# Designing a minibinder against a baseplate protein

The target is a baseplate protein from a viral metagenome, possibly one domain of it.

Target sequence: MMTRIYVGDVGTRIEVDTGADLTEAENALLKVKVFRQEDKWTTFTAYMDWLAIVQEPPEDGVIGHVVIAGELTEPGEYSINACVNFEDGSFYTGETAKLTVSRLFE

Starting binder: GPNRPPGEEVSPEEVQRVKKEIRRLASRIVDLLASGRGEEPAVRAEARELRRQALEIYQRAQADPDYPARKLANLRTLKDNVEYLADVLLGLVQ

The predicted pose of the binder on its target:
């Protein structure tokens, strides 16, 4: 079920499908970009990293993240890419996943 | 010295079982964070216990000469994830 996400939410669960078998993953993280157009001439952009928790079973390629305080402070479009380092030294970037974080009453 | 058969590594199935054990600890802390009850003393005590268990699992594998060395880096990452999540819940980071 997809629920609307609002500024200041905590405890929201987000899943990102990497499309890769993660059985031999050594480590991973989620790279996040926040974007919104403030007005005709002004944009907001921010970057953050989110903890990536490989979900069971790892061969399905799903990464989970639970939102903690300080992660959803800005409204806008959140673009998320999984970045995975494998035990053999290879590096993989998953497809961009998107979600929208809204202000109350908008 | 010890009379172990040569070349007897911990099986791939057992490696996955050890990793799954630590992943269950991380999943539990995720549930605790999601509950919004992180200020409750019982919840905080559970987070500390889960943190300790993850370290114990990693140390046991690290000390086992039959645990594949190439698998220790991922297990360390899994242990670090549990420690980070517990520390977030306890207010020690971020």
């Amino acid at each position: 079920m997809m629920t609307r996400i609002y500024v200041g939410d905590v405890g929201t669960r987000i899943e990102v499908d990497t499309g890769a078998d993660l059985t031999e993953a050594e480590n991973a993280l989620l790279k996040v970009k926040v974007f919104r157009q403030e007005d005709k001439w002004t944009t907001f952009t921010a970057y953050m990293d989110w903890l990536a928790i490989v979900q069971e079973p790892p061969e399905d390629g799903v990464i989970g993240h639970v939102v903690i305080a300080g992660e959803l402070t800005e409204p806008g479009e959140y673009s998320i890419n999984a970045c995975v380092n494998f035990e053999d030294g290879s590096f993989y970037t998953g497809e961009t996943a998107k979600l929208t974080v809204s202000r109350l009453f908008e | 010295g010890p009379n172990r058969p040569p070349g007897e590594e911990v099986s791939p199935e057992e490696v996955q079982r050890v990793k799954k054990e630590i992943r269950r600890l991380a999943s539990r802390i995720v549930d605790l964070l999601a509950s919004g009850r992180g200020e409750e003393p019982a919840v905080r005590a559970e987070a500390r216990e889960l943190r300790r268990q993850a370290l114990e699992i990693y140390q046991r594998a690290q000390a086992d000469p039959d645990y594949p060395a190439r698998k220790l880096a991922n297990l360390r990452t899994l242990k670090d994830n549990v420690e980070y999540l517990a520390d977030v819940l306890l207010g020690l980071v971020q």

Nothing here is measured: all structures and effects on binding are computed predictions.

## 1. L78->I

Problem: Binder L78, in helix 3, has no lasting target contact. Could you tell me whether L78->I gains or loses predicted affinity relative to the starting design?

Solution: It gains predicted affinity and becomes the working design. I78 makes no lasting contact either, so the effect is probably indirect. Binder R23 trades its salt bridge with target E56 for hydrogen bonds to the target's L22 and T23 backbone, and binder V30 settles against target I53.

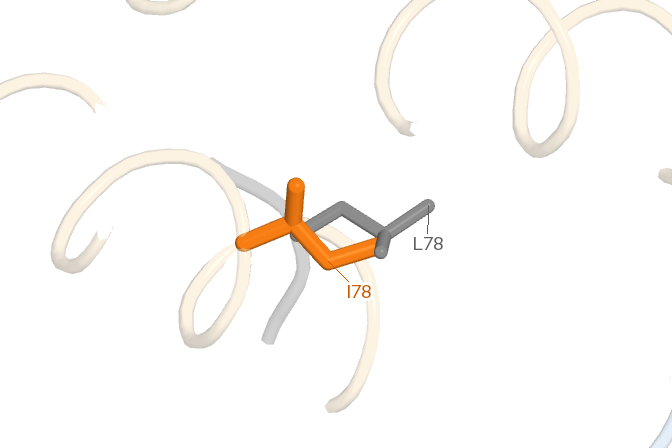
L78->I, with the old side chain gray and the new orange; target residues, otherwise blue, are too distant to appear. Here and below, any dashes link polar atoms that lie close in one sampled model; only those that persist from model to model count as bonds in the text.

## 2. R23->K

Problem: Binder R23, in helix 1, hydrogen-bonds to the backbone of target L22 and T23. Describe how R23->K is predicted to bind compared with the working design.

Solution: It is predicted to bind far more weakly, with no reliable placement on the target. Lysine keeps the charge, so arginine's reach and branched hydrogen-bonding head probably matter.

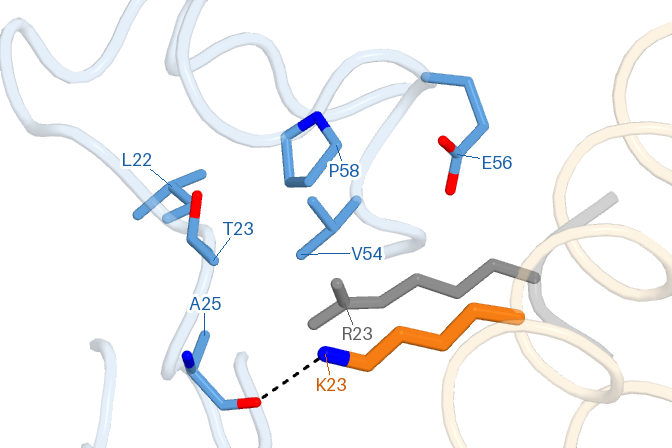
R23->K beside target L22, T23 and A25.

## 3. N74->D

Problem: Binder N74, in helix 3, rests against target E26 and hydrogen-bonds to its backbone. Claim: N74->D and the working design have about equal predicted affinity. True or false?

Solution: False; predicted binding is far worse. D74 still touches target E26 but puts negative charge near it and target E87, which likely repel it. Binder K19 also loses its hydrogen bond to the target's T23 backbone.

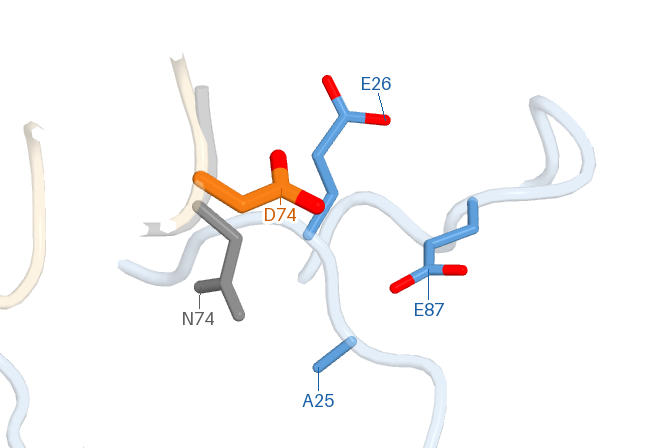
N74->D beside target E26 and E87.

## 4. Q94->K

Problem: Binder Q94, in the terminal loop, only grazes target A69. Does Q94->K gain or lose predicted affinity against the working design?

Solution: Neither, in the model, and the swap is not kept. K94 has no lasting target contact, suggesting that this position contributes little.

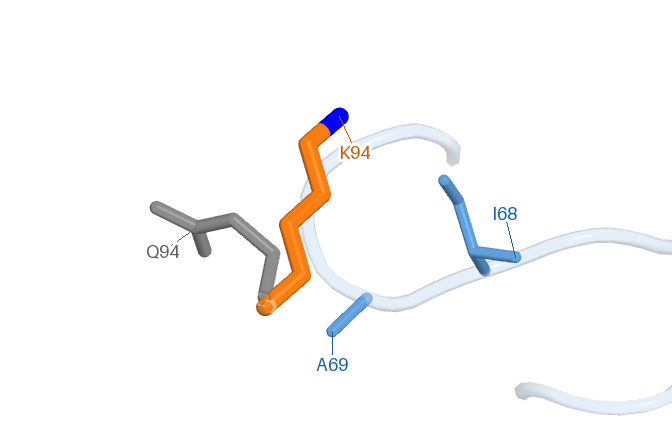
Q94->K near target I68 and A69.

## 5. S27->P/N74->Y/Y84->H

Problem: Binder S27, in helix 1, brushes target V54, Q55 and E56. In helix 3, N74 holds target E26 and Y84 lies against target I68. Describe this variant's predicted binding beside the working design's.

Solution: Predicted binding is far weaker. P27 meets target I53 and Q55, Y74 shifts to target A25, and H84 only skims target L51. Binder K19 and R23 lose backbone hydrogen bonds. Proline may distort helix 1, but the swaps cannot be blamed separately.

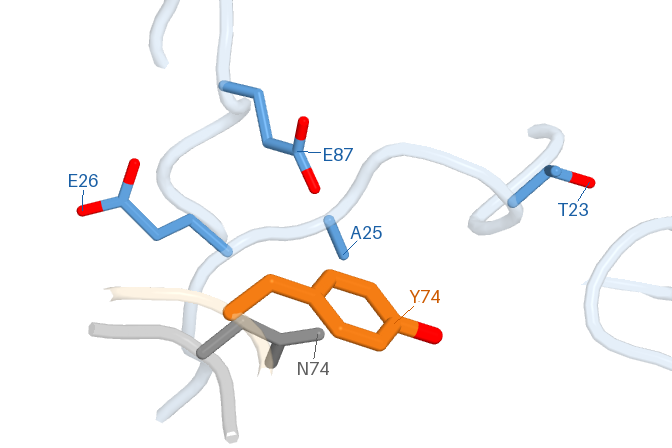
N74->Y beside target A25, E26 and E87.

## 6. R23->V

Problem: Binder R23 reaches the backbone of the target's L22 and T23 loop. Claim: R23->V matches the working design in predicted affinity. True or false?

Solution: False; predicted binding is far worse, and no dependable complex emerges. Valine's short side chain cannot hydrogen-bond, which again points to a need for arginine's head group.

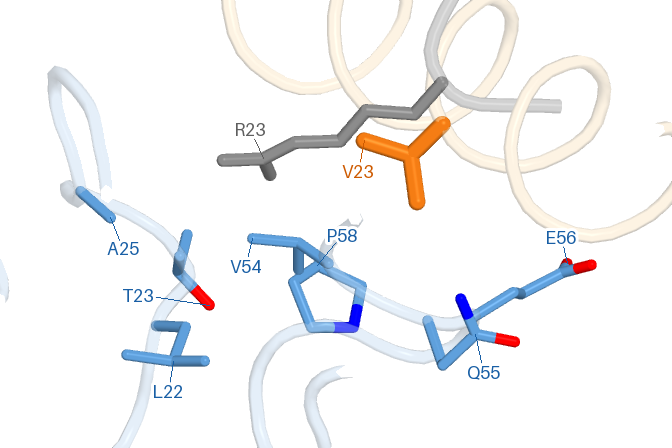
R23->V beside target L22, T23 and V54.

## 7. N74->L

Problem: Binder N74 both touches target E26 and hydrogen-bonds to its backbone. Please tell me whether N74->L gains or loses predicted affinity against the working design.

Solution: The model shows neither gain nor loss, so N74 stays. Leucine lies against target E26 without the hydrogen bond, and binder S27 now contacts target E56. That bond seems dispensable, so aspartate's problem was probably its charge.

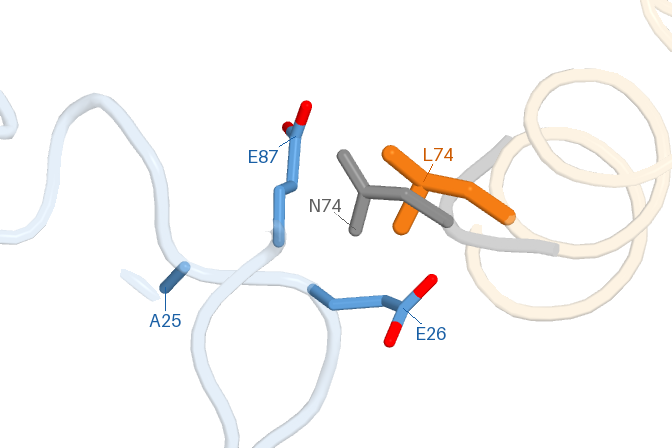
N74->L beside target A25 and E26.

## 8. S27->V/L33->M/N81->D

Problem: In helix 1, binder S27 brushes target V54 to E56 and L33 rests on target V66. N81, in helix 3, contacts target L51 and I53. Describe this variant's predicted binding relative to the working design.

Solution: It is predicted to bind more tightly, and all three swaps enter the working design. V27 sits against target Q55, while M33 and D81 keep their predecessors' partners. Binder R23, R24 and A26 gain contact with target P58, E56 and I53 respectively, though R23 loses its backbone hydrogen bonds. Closer seating of helix 1 may explain the gain, but no single swap can be credited.

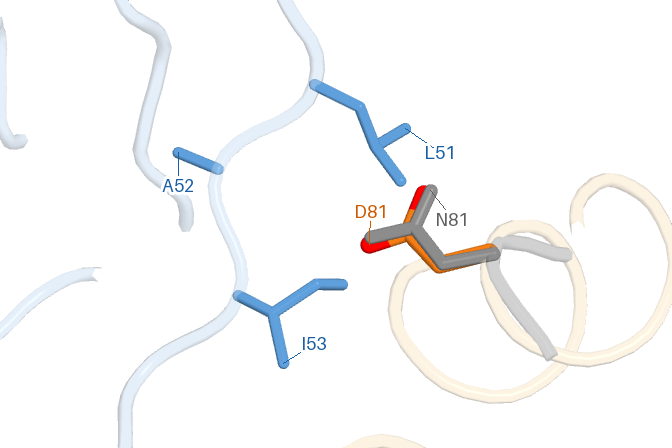
N81->D beside target L51 and I53.

## 9. A26->M

Problem: Binder A26, in helix 1, sits against target I53. Claim: A26->M and the working design are predicted to bind about equally. True or false?

Solution: False; predicted binding is far worse, with no trustworthy docking. Although methionine is hydrophobic like target I53, there is probably too little room for it.

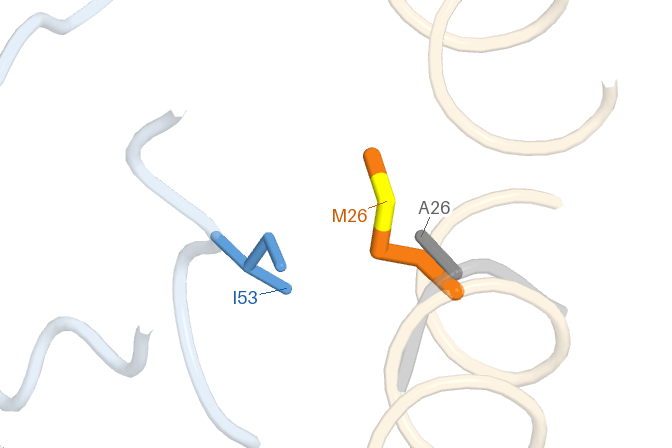
A26->M beside target I53.

## 10. V15->A

Problem: Binder V15, in helix 1, makes no persistent target contact. Would V15->A gain or lose predicted affinity relative to the working design?

Solution: It gains predicted affinity and becomes the working design. A15 also stays off the target, but binder R23 leaves target P58 and hydrogen-bonds to the backbone of target L22, T23 and A25. The smaller residue may let the helix settle differently.

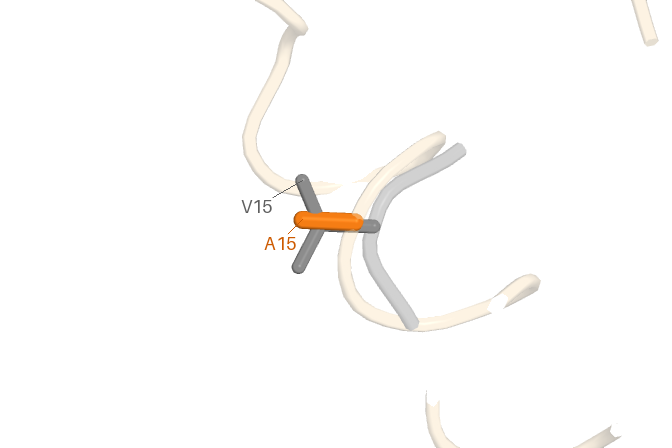
V15->A, with no target residue close enough to draw.

## 11. K19->H

Problem: Binder K19, in helix 1, hydrogen-bonds to the target's T23 and A25 backbone and forms a salt bridge with target E87. Describe how K19->H is predicted to bind compared with the working design.

Solution: It is predicted to bind far more weakly. H19 merely brushes target A25 and E26, and binder R23 lets go of target L22 and T23. Shorter and mostly uncharged, histidine probably cannot bridge the loop and the acid.

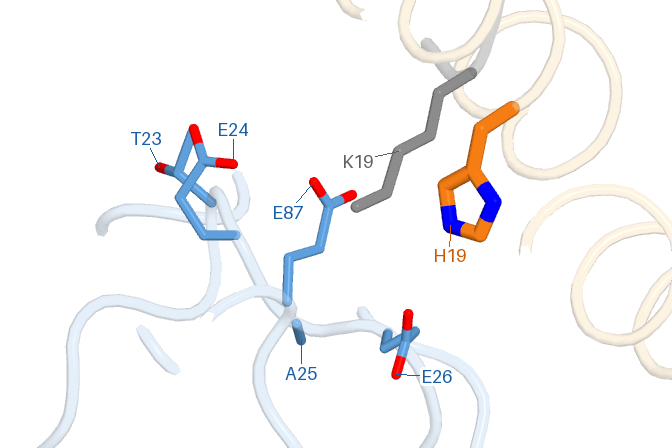
K19->H near target T23, A25 and E87.

## 12. K19->V/R23->D/N74->E

Problem: Binder K19 and R23 grip the target's L22 to A25 backbone, K19 pairs with target E87, and N74 holds target E26. Claim: this variant equals the working design in predicted affinity. True or false?

Solution: False; predicted binding is far worse, without a credible arrangement. Replacing positive charges and adding negative ones near an acidic patch is the likely cause, though the swaps' shares are unknown.

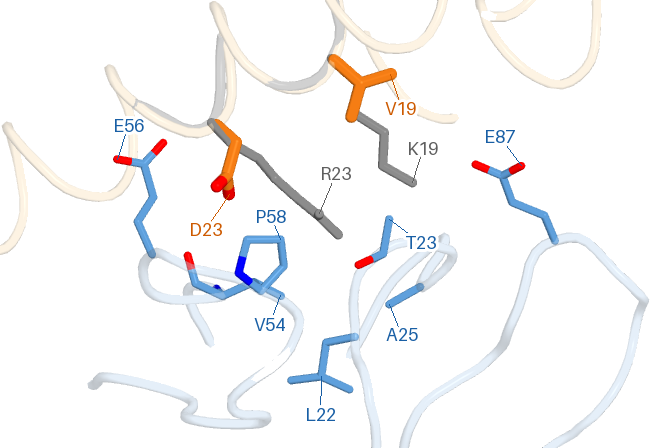
R23->D and K19->V, laid onto the earlier design's pose, near target L22, T23, A25 and E87.

## 13. R23->E/V27->A/L85->V

Problem: Binder R23 bonds to the target loop and touches target V54, V27 meets target Q55, and L85, in helix 3, covers target L51 and I53. Does this variant gain or lose predicted affinity against the working design?

Solution: It loses predicted affinity heavily and cannot be placed reliably. Losing R23 may suffice, given the earlier single swaps, so little is learned about the two smaller side chains.

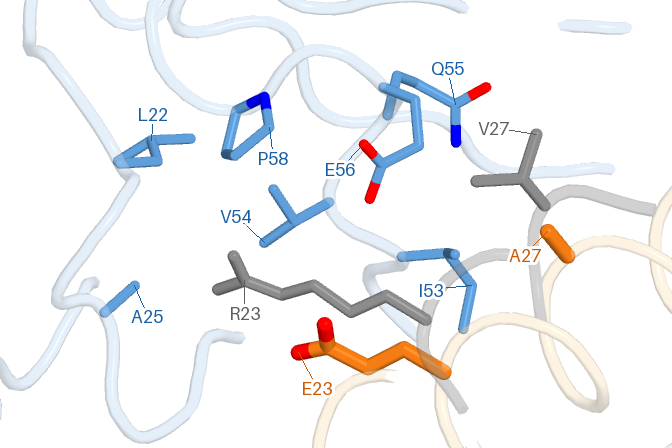
R23->E and V27->A near target L22, V54 and Q55.

## 14. Q16->R/R23->L/D81->F

Problem: Binder Q16, in helix 1, skims target T23 and E24, R23 bonds to that loop's backbone, and D81 contacts target L51 and I53. Describe this variant's predicted binding beside the working design's.

Solution: Predicted binding is far weaker, with no convincing complex. Leucine cannot supply R23's hydrogen bonds, and an arginine at 16 apparently does not compensate. The effect of F81 remains unknown.

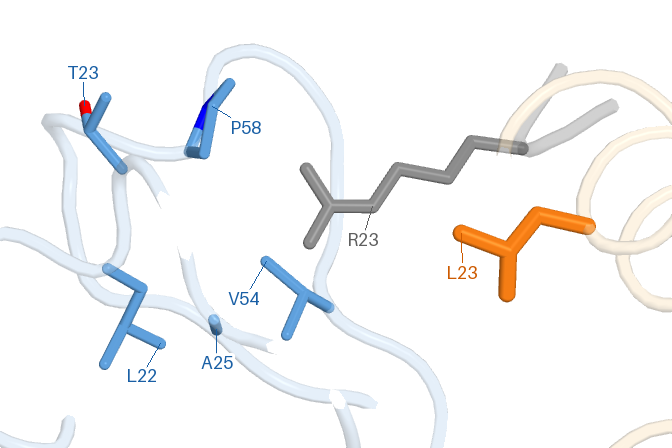
R23->L beside target L22, T23 and A25.

## 15. R24->H/V30->D/K71->H

Problem: In helix 1, binder R24 leans on target E56 and V30 on target I53 and V66. K71, in helix 3, forms a salt bridge with target E87. Claim: this variant and the working design have similar predicted affinity. True or false?

Solution: False; predicted binding is far worse, and placement is unreliable. Burying aspartate against hydrophobic residues and removing positive charges near target acids could both contribute.

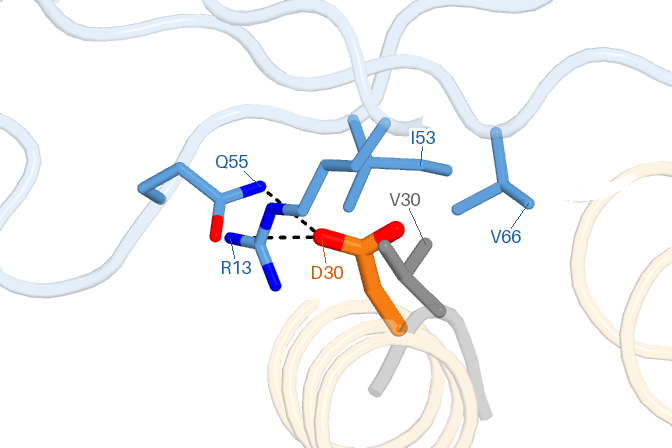
V30->D beside target I53 and V66.

## 16. R4->K/V30->Q/A34->D

Problem: Binder R4, in a loop, has no lasting target contact. In helix 1, V30 covers target I53 and V66, and A34 touches target R13. Could you tell me whether this variant gains or loses predicted affinity against the working design?

Solution: It loses predicted affinity. K4 stays free and D34 still touches target R13. Q30 keeps its packing and adds hydrogen bonds with target R13, Q55 and G64, but binder K19 and R23 lose bonds to the target loop. Larger polar residues may shift the helix, though no swap is isolated.

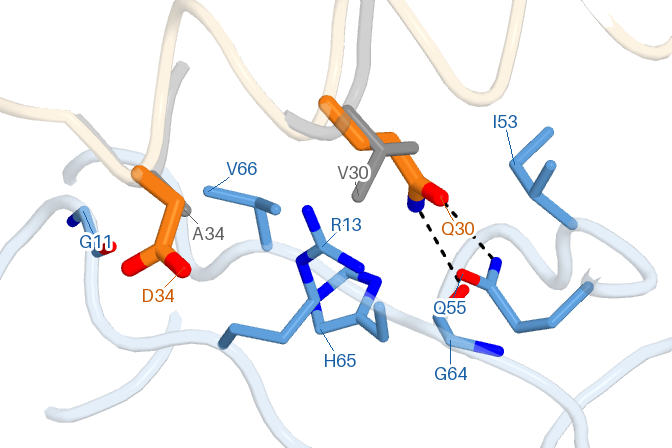
V30->Q and A34->D near target R13, I53, Q55 and V66.

## 17. R24->K

Problem: Binder R24 leans on target E56. Describe how R24->K is predicted to bind compared with the working design.

Solution: It is predicted to bind about as well, and R24 stays. Lysine keeps the contact, so either long, positive side chain seems adequate here.

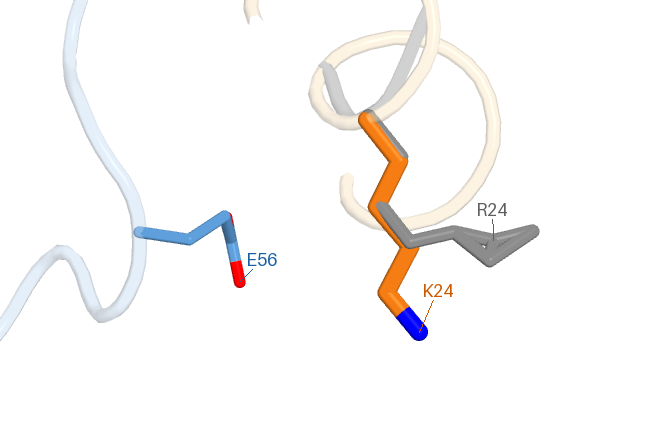
R24->K beside target E56.

## 18. A34->Q

Problem: Binder A34 touches target R13. Claim: A34->Q and the working design are predicted to bind about equally. True or false?

Solution: False; predicted binding is worse. Q34 keeps the contact and adds a hydrogen bond to target R13, so the contacts do not explain the loss. The position may simply favor a small residue.

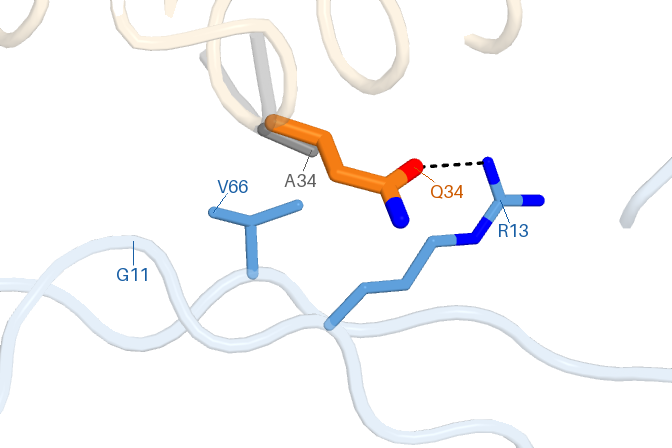
A34->Q near target G11, R13 and V66.

## 19. K19->E/K20->E/R23->S

Problem: In helix 1, binder K19 and R23 hold the target loop's backbone, K19 pairs with target E87, and K20 grazes target E56. Does this variant gain or lose predicted affinity against the working design?

Solution: It loses much predicted affinity, and no dependable docking remains. The glutamates probably repel the target's acids, while serine is likely too short to replace R23.

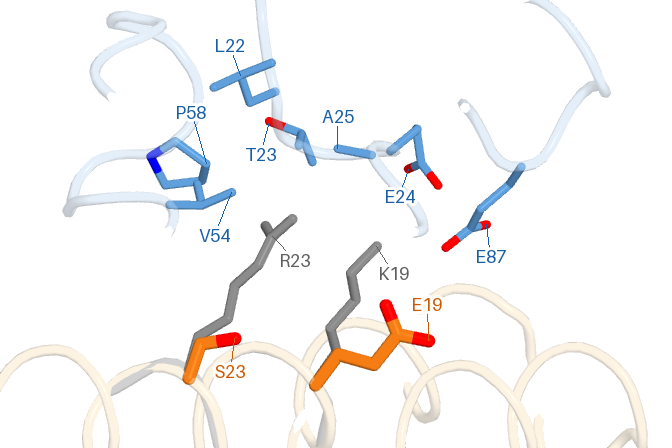
R23->S and K19->E, laid onto the earlier design's pose, near target T23, A25 and E87.

## What the predictions favor

The best design is the variant from trial 10, carrying V15->A/S27->V/L33->M/L78->I/N81->D. Its interface is confidently modelled, and it is predicted to bind far better than the starting design.

Final binder: GPNRPPGEEVSPEEAQRVKKEIRRLAVRIVDLMASGRGEEPAVRAEARELRRQALEIYQRAQADPDYPARKLANLRTIKDDVEYLADVLLGLVQ

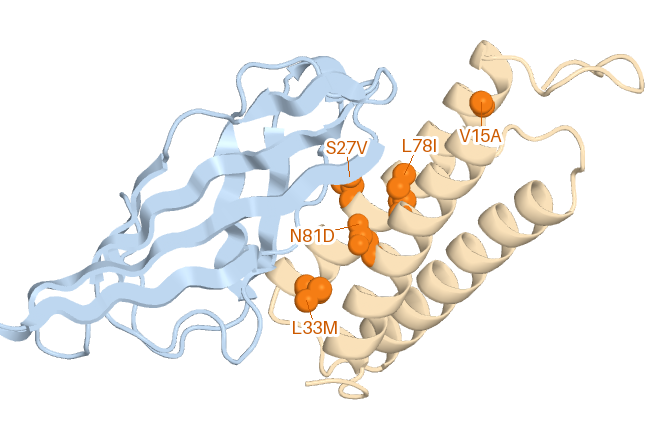
The final complex, with the target pale blue, the binder pale orange and side chains that differ from the start as orange spheres.

The predictions favor long, positive hydrogen-bond donors facing the target's L22 to A25 loop: arginine at binder position 23 and lysine at 19. Binder R70, K71 and D31 add salt bridges with target E26, E87 and R13 respectively. Position 24 accepts arginine or lysine, and 74 accepts asparagine or leucine.

Target L51, I53, V66 and I68 form a hydrophobic surface, covered mainly by binder V30, M33, Y84, L85 and V88, with V27 against neighboring target Q55. Alanine is favored at 26 and 34, and A15 and I78 appear to help indirectly.

The predictions argue against replacing R23 or K19, enlarging A26 or A34, and putting negative charge near target E26 and E87. Polar residues at 30 also look unpromising, though they appear only alongside other swaps.